Q: The target is 8-oxo-dGTP diphosphatase from Micromonosporaceae.

Target sequence: MHVVVTGALVENGAVLLVHRRPTRRAYPDLWDLPGGHVEAGESELQALAREMREELGVHIVAESSSRLGDWHAGSGEDAVHVGVWQIGDWVGSPTNRAPDEHDDIAWVGISELSGLPLVHDDMAALVRSLREPDRLPRRDEARTAASPSGPEVHRCSPLRS

Starting minibinder: SLFRKFLVAFAREVNEKGDEELIDAFDEANDIVMASRNADKLRKIVKKFLPDSKELGELVDEL

Predicted structure:
Amino acid sequence: MHVVVTGALVENGAVLLVHRRPTRRAYPDLWDLPGGHVEAGESELQALAREMREELGVHIVAESSSRLGDWHAGSGEDAVHVGVWQIGDWVGSPTNRAPDEHDDIAWVGISELSGLPLVHDDMAALVRSLREPDRLPRRDEARTAASPSGPEVHRCSPLRS
Amino acid sequence: SLFRKFLVAFAREVNEKGDEELIDAFDEANDIVMASRNADKLRKIVKKFLPDSKELGELVDEL
């Protein structure tokens, strides 16, 4: 069984997704959250921080990240357990730093997720829950209440740094 | 927690300044919090890289 962590960076009502290259062995040509395998000796949170640096060039605040849930797929030796984390705060702006694994990254409106070929429906459901936090929004989130006004996909420029 | 508050404030200052040396310092602080929560090591980082930050100085002294 493979243990994987993935992170949801949310900004202005959009989540950052990565597009898996068609040549990938697992889940080719599908949109996914950025992430990767938990290595020996790592906690999930340590693996999350490492993978966000490696794949996107962003440096997460470990103590403001929290686990949303998980999804499972496959069977036998190919079974995968995927932890899904909300990332609350980070340093830097995402760029595609793993072009061998991903041929695109993009900010996608959370309301537009159902229109994309995603690695798993449960990922979309967990990310959708972030758009509707507990019944009242936090004050800090209310200051950025100007969500993307349209249901448009924003593509992150891979050359931004 | 006080460690969360400290790291969020540190991240904010690094985002404002955009300095690669500060990004490396933030990564070190983040790793220390994840591993040991050693306040003395965090204080040394603040003193070395952000000695003029009153907010971080106060926060790190409370850890």
């Amino acid at each position: 069984m493979h243990v994987v962590v993935t992170g949801a960076l949310v900004e202005n009502g959009a989540v950052l997704l990565v597009h898996r290259r068609p040549t990938r062995r697992a889940y080719p040509d599908l949109w996914d959250l950025p992430g990767g395998h938990v290595e020996a000796g790592e906690s999930e949170l340590q693996a999350l921080a490492r993978e966000m640096r490696e794949e996107l060039g962003v440096h997460i605040v470990a103590e403001s990240s929290s686990r949303l849930g998980d999804w499972h797929a496959g069977s036998g030796e190919d079974a995968v357990h995927v932890g899904v984390w909300q990332i609350g705060d980070w340093v830097g702006s995402p760029t595609n730093r793993a072009p061998d694994e991903h041929d695109d990254i993009a900010w996608v409106g959370i309301s537009e997720l159902s229109g994309l070929p995603l690695v798993h429906d449960d990922m979309a459901a967990l990310v959708r829950s972030l758009r509707e936090p507990d019944r009242l929004p936090r004050r800090d989130e209310a200051r950025t209440a100007a969500s993307p006004s349209g249901p448009e996909v924003h593509r992150c420029s891979p050359l931004r740094s | 927690s006080l460690f969360r508050k400290f790291l969020v404030a540190f991240a904010r200052e690094v985002n404002e300044k955009g300095d690669e040396e500060l990004i490396d310092a933030f990564d070190e602080a983040n790793d220390i919090v994840m591993a040991s929560r050693n306040a003395d090591k965090l204080r040394k980082i603040v003193k070395k890289f952000l000695p003029d930050s009153k907010e971080l100085g106060e926060l790190v002294d409370e850890l």

A: Every structure and binding outcome here is computed, with no experiment behind it.

Q: What does F to M at position 26 do?

A: It is predicted to diminish binding sharply. F26, on the binder's second helix, rests against target H59, I60, V61 and V91. With methionine, no reliable bound arrangement emerges, suggesting that a flexible chain cannot replace the broad, rigid ring.

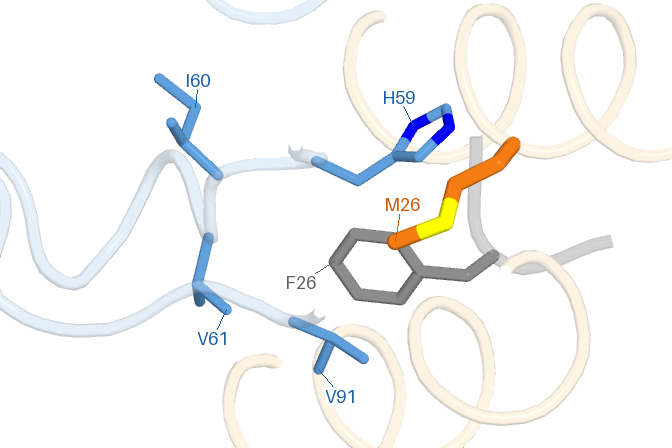
F to M at position 26 near target H59, I60, V61 and V91, with the old side chain gray, the new one orange and target residues blue. In every panel, a dashed line is a polar contact in that particular model; only those that persist from model to model count as bonds in the text.

Q: And F to W at position 26, with D to N at 31?

A: The pair is predicted to diminish binding greatly, leaving the binder's placement uncertain. D31 has no consistent target contact to lose. Tryptophan may be too bulky for the phenylalanine's space, though this trial cannot separate the edits.

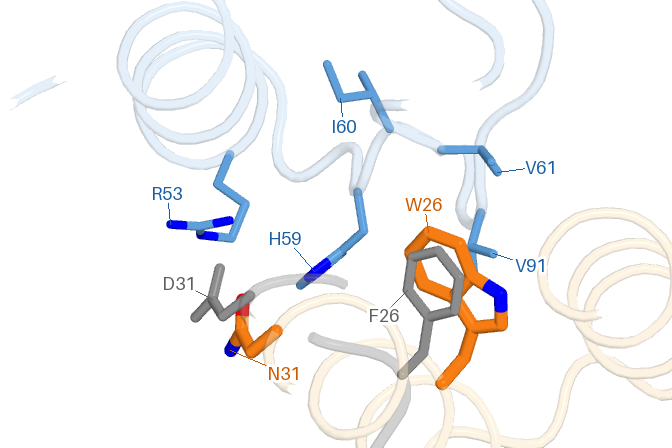
F to W at position 26 and D to N at 31, with target R53, H59, I60, V61 and V91.

Q: What if F to W at position 26 comes with R to F at 37?

A: Again, binding is predicted to diminish steeply, with no dependable complex. Besides enlarging the ring at 26, this removes the charge that lets the binder's loop residue R37 form a salt bridge with target E63.

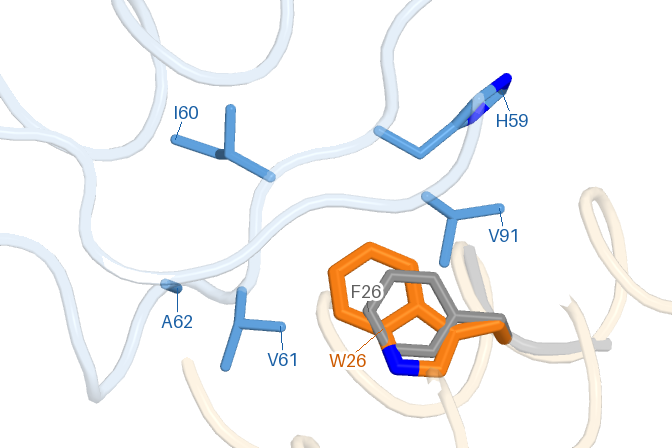
F to W at position 26, overlaid on the earlier pose beside target residues 59 to 62 and V91.

Q: How about I to N at position 23 and N to V at 30?

A: Together they are predicted to diminish binding severely, and no clear docking remains. On the second helix, I23 lies against target H59, while N30 hydrogen bonds to the backbone of target I60 and A62. Asparagine offers less nonpolar surface at 23, and valine's side chain cannot make those bonds, so either could matter.

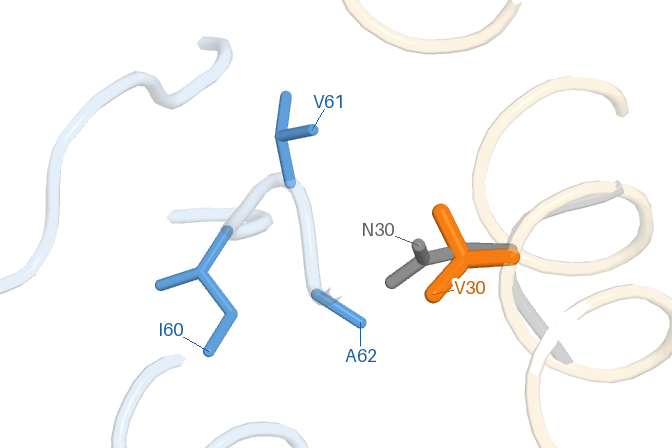
N to V at position 30, overlaid on the earlier pose beside target I60, V61 and A62.

Q: What happens with A to I at position 11?

A: This is predicted to diminish binding heavily. A11, on the first helix, only grazes target V61 and V91. Isoleucine yields no trustworthy placement, perhaps because the gap is too tight for a branched side chain.

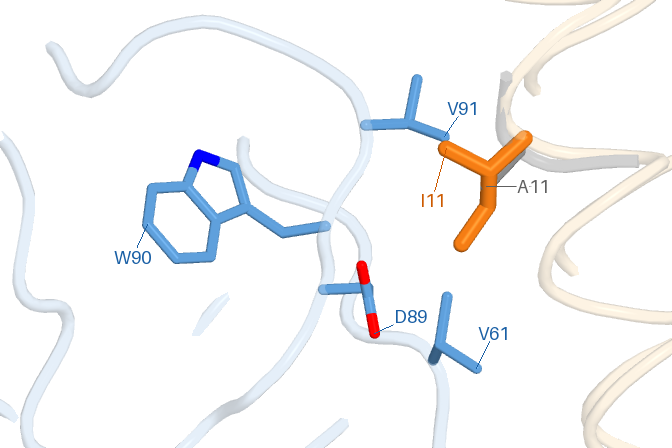
A to I at position 11, overlaid on the earlier pose near target V61, D89, W90 and V91.

Q: And F to L at position 3, with F to M at 26?

A: The combination is predicted to diminish binding drastically, with no settled pose. Binder F3 only brushes target E63. Methionine at 26 does similar damage alone, so the leucine shows no sign of compensating.

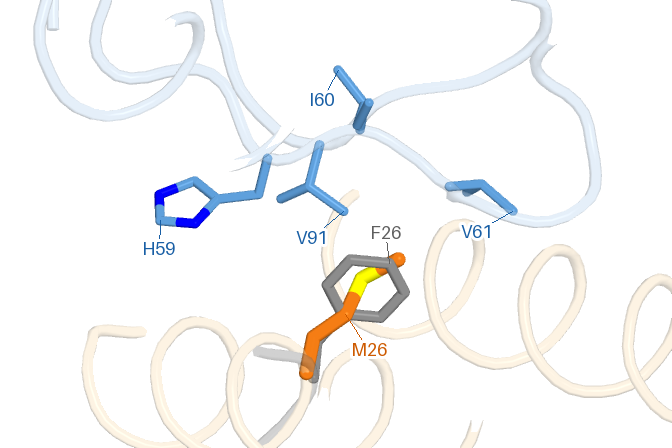
F to M at position 26, overlaid on the earlier pose near target H59, I60, V61 and V91.

Q: What about A to L at position 11?

A: Leucine is predicted to diminish binding, though less than isoleucine. It reaches target V61, D89, W90, V91 and L136, but binder N15 loses its hydrogen bonds to the backbone of target W90 and G92, and binder L7 leaves target E63. Extra bulk here seems to disturb neighboring contacts. The starting design remains the baseline.

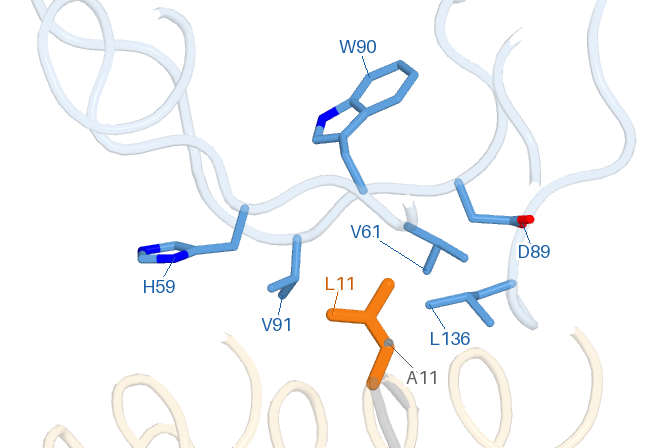
A to L at position 11 near target V61, D89, W90, V91 and L136, with the old binder overlaid on the new pose.

Q: How do K to P at position 5 and V to H at 8 fare?

A: They are predicted to boost binding, and both enter the baseline. On the first helix, V8 simply rests against target D89, whereas H8 also hydrogen bonds to it and reaches target L136. Neither residue at position 5 holds a steady contact. Binder N30 and M34 gain packing with target A62 and A49 respectively, while N15 loses its backbone bonds. A polar partner for the acidic D89 plausibly helps, but proline may contribute too.

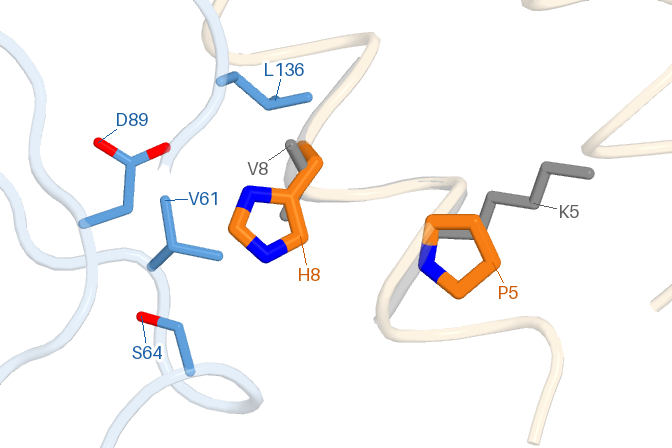
V to H at position 8 and K to P at 5 near target D89 and L136, with the old binder overlaid on the new pose.

Q: What does F to R at position 26 do to that baseline?

A: Arginine is predicted to diminish binding sharply, leaving no credible complex. The ring's contacts with target H59, I60 and V61 probably suit a flexible, charged replacement poorly.

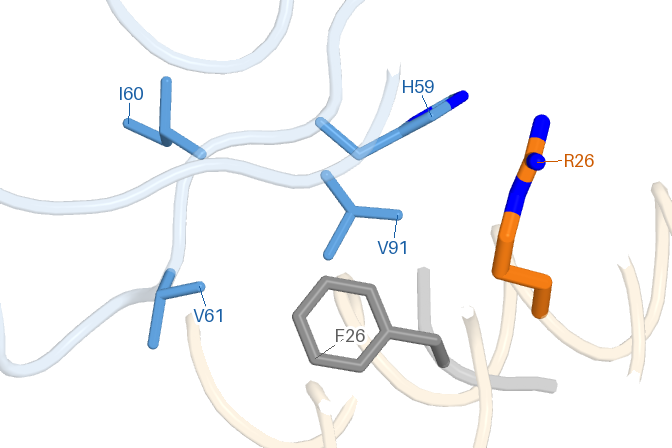
F to R at position 26, with target H59, I60, V61 and V91.

Q: And L to W at position 7?

A: It is predicted to diminish binding greatly. L7 sits against target E63, and tryptophan adds a hydrogen bond there plus contact with target V61. However, binder H8 loses target D89 altogether, and binder R4 leaves E63. The large ring appears to gain its contacts at its neighbors' expense.

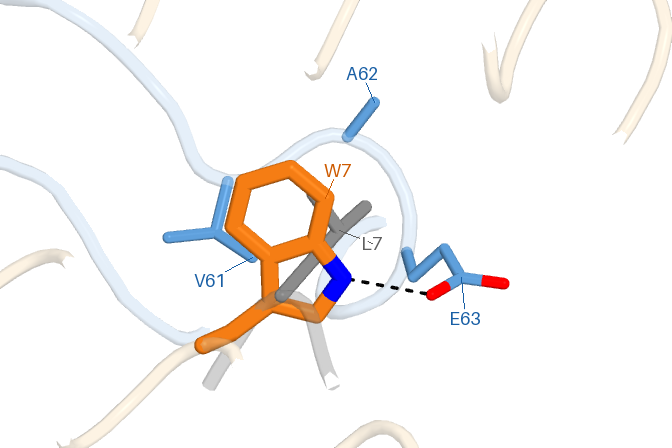
L to W at position 7, with target V61, A62 and E63.

Q: What about F to M at position 26, with N to D at 30?

A: These are predicted to diminish binding steeply, with the docking unresolved. Unlike asparagine, aspartate cannot donate side-chain hydrogen bonds, which may matter at the backbone of target I60 and A62. Still, methionine alone could explain the loss.

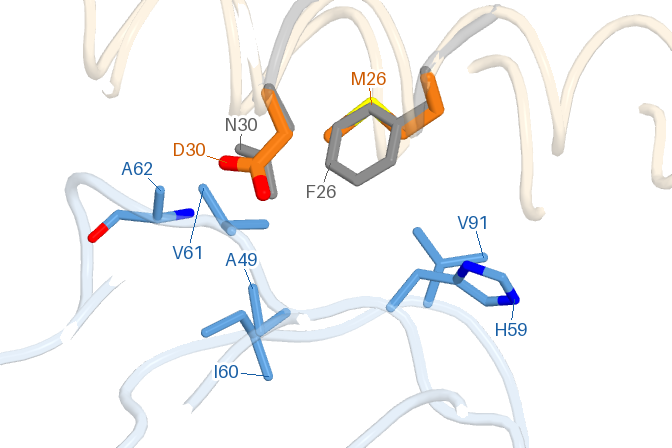
N to D at position 30 and F to M at 26, overlaid on the earlier pose near target residues 59 to 62.

Q: How about N to S at position 15 and I to L at 23?

A: This pair is predicted to boost binding, and both edits carry forward. Serine, on the first helix, has less contact with target V91 than asparagine does. L23 keeps target H59 and adds V91, so leucine's shape may fit better, although neither edit is tested alone.

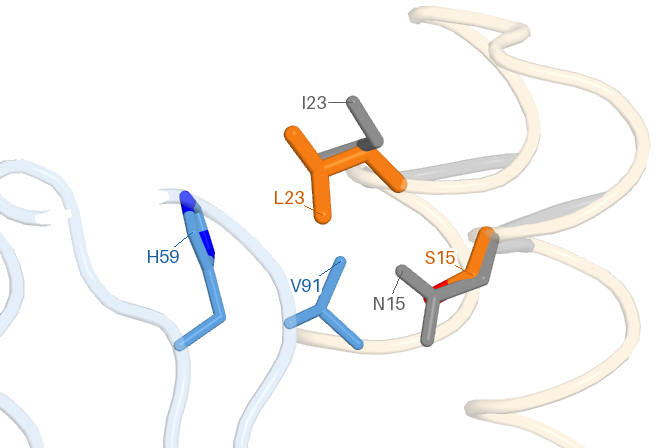
N to S at position 15 and I to L at 23 near target H59 and V91, with the old binder overlaid on the new pose.

Q: And S to D at position 15?

A: Aspartate is predicted to boost binding, and it joins the baseline. Where serine skims target V91, D15 presses against both V91 and target H59. The binder shifts: its H8 and A11 meet V91 and its L7 meets target V61, while F3 and L7 leave target E63 and L23 leaves H59. No salt bridge appears for D15, so the gain may come from this reseating.

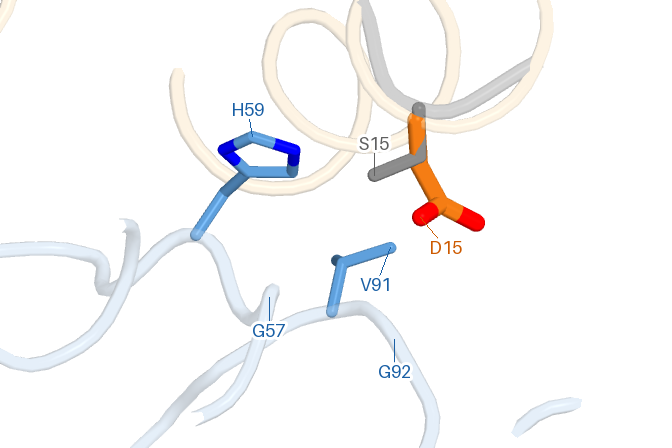
S to D at position 15 near target G57, H59, V91 and G92, with the old binder overlaid on the new pose.

Q: What does V to L at position 33 do?

A: It is predicted to diminish binding. Both side chains lie against target E63 from the second helix, and binder E55 even gains a salt bridge with target R139. The contacts do not explain the decline.

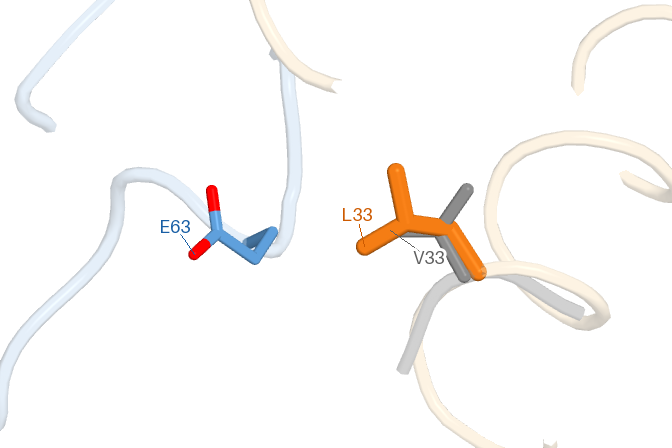
V to L at position 33, with target E63.

Q: And D to N at position 15, with N to D at 38?

A: Together they are predicted to diminish binding. N15 gives up target H59 and only brushes target V91, R138, R160 and S161, while loop position 38 has no stable contact either way. The binder shifts, and its H8 and A11 lose V91. This partly reverses the earlier reseating, hinting that aspartate supports it.

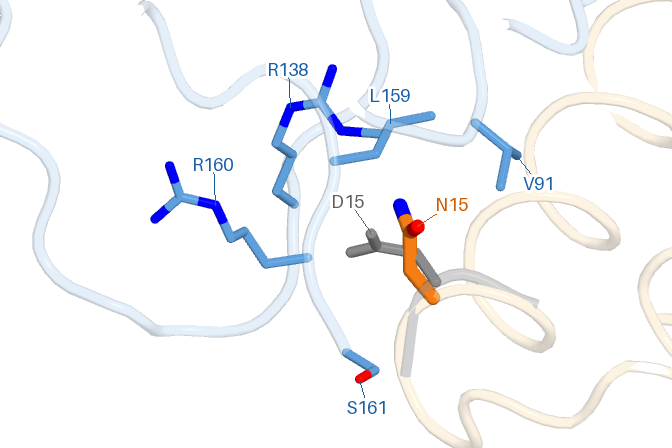
D to N at position 15 near target V91, R138, R160 and S161, with the old binder overlaid on the new pose.

Q: What about D to Q at position 15 and N to W at 30?

A: Binding is predicted to diminish severely, and no convincing pose forms. Glutamine lengthens and neutralizes the side chain facing target H59 and V91. Tryptophan replaces the small amide bonded to the backbone of target I60 and A62. Either could be responsible.

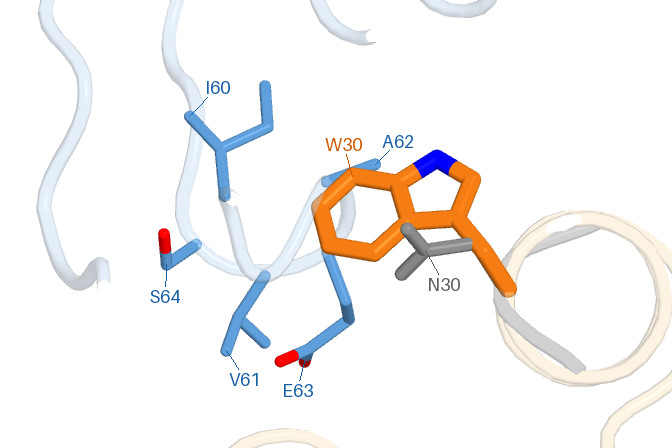
N to W at position 30, overlaid on the earlier pose beside target residues 60 to 64.

Q: And R to F at position 12, with F to L at 26?

A: They are predicted to diminish binding heavily. Position 12, on the first helix, trades target V91 for R138 and R139. F26 by now only grazes target H59 and I60, whereas L26 meets V91. Binder R4 gains a salt bridge with target D134 but leaves target S64, and binder L7 and H8 lose packing on target V61 and D89 respectively. The first helix seems displaced, though neither edit can be singled out.

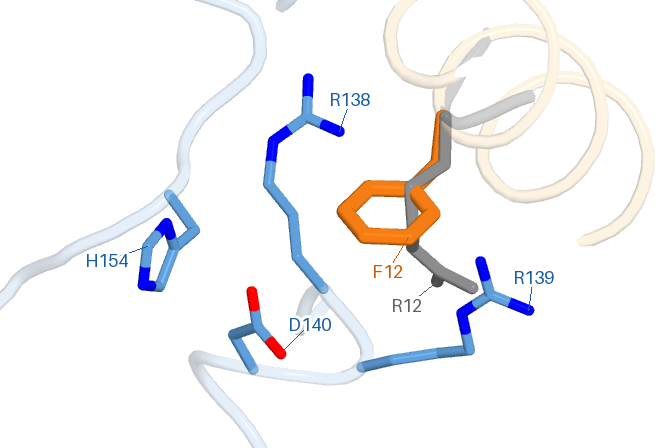
R to F at position 12 near target R138, R139, D140 and H154, with the old binder overlaid on the new pose.

Q: Which design is best overall?

A: The baseline with P5, H8, D15 and L23, which is predicted to boost binding greatly over the start and has a confidently modelled interface.

Its sequence: SLFRPFLHAFAREVDEKGDEELLDAFDEANDIVMASRNADKLRKIVKKFLPDSKELGELVDEL

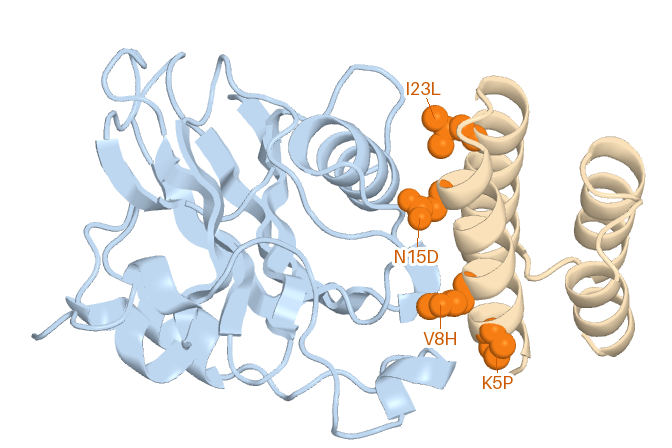
The whole final complex, with the target pale blue, the binder pale orange and side chains that differ from the start as orange spheres.

Q: What does this target want from a binder?

A: The predictions favor two helices covering target residues 59 to 64 and 89 to 91. On the first, they favor polar H8 bonding to target D89, modestly sized L7 against target V61, and small A11, R12 and short, acidic D15 around target V91.

On the second, they favor N30's amide for the backbone of target I60 and A62, compact V33 against target E63, and M34 against target L45 and A62. Binder L23 and acidic D27 meet target R53, D31 hydrogen bonds to target Q46, and positively charged R37 pairs with E63 from the loop.

They also favor keeping F26. Every variant replacing it fares much worse, even once its target contact is light, so it may help hold the binder's shape. They disfavor extra bulk at 7, 11 and 33, and new contacts that cost H8 its hold on D89.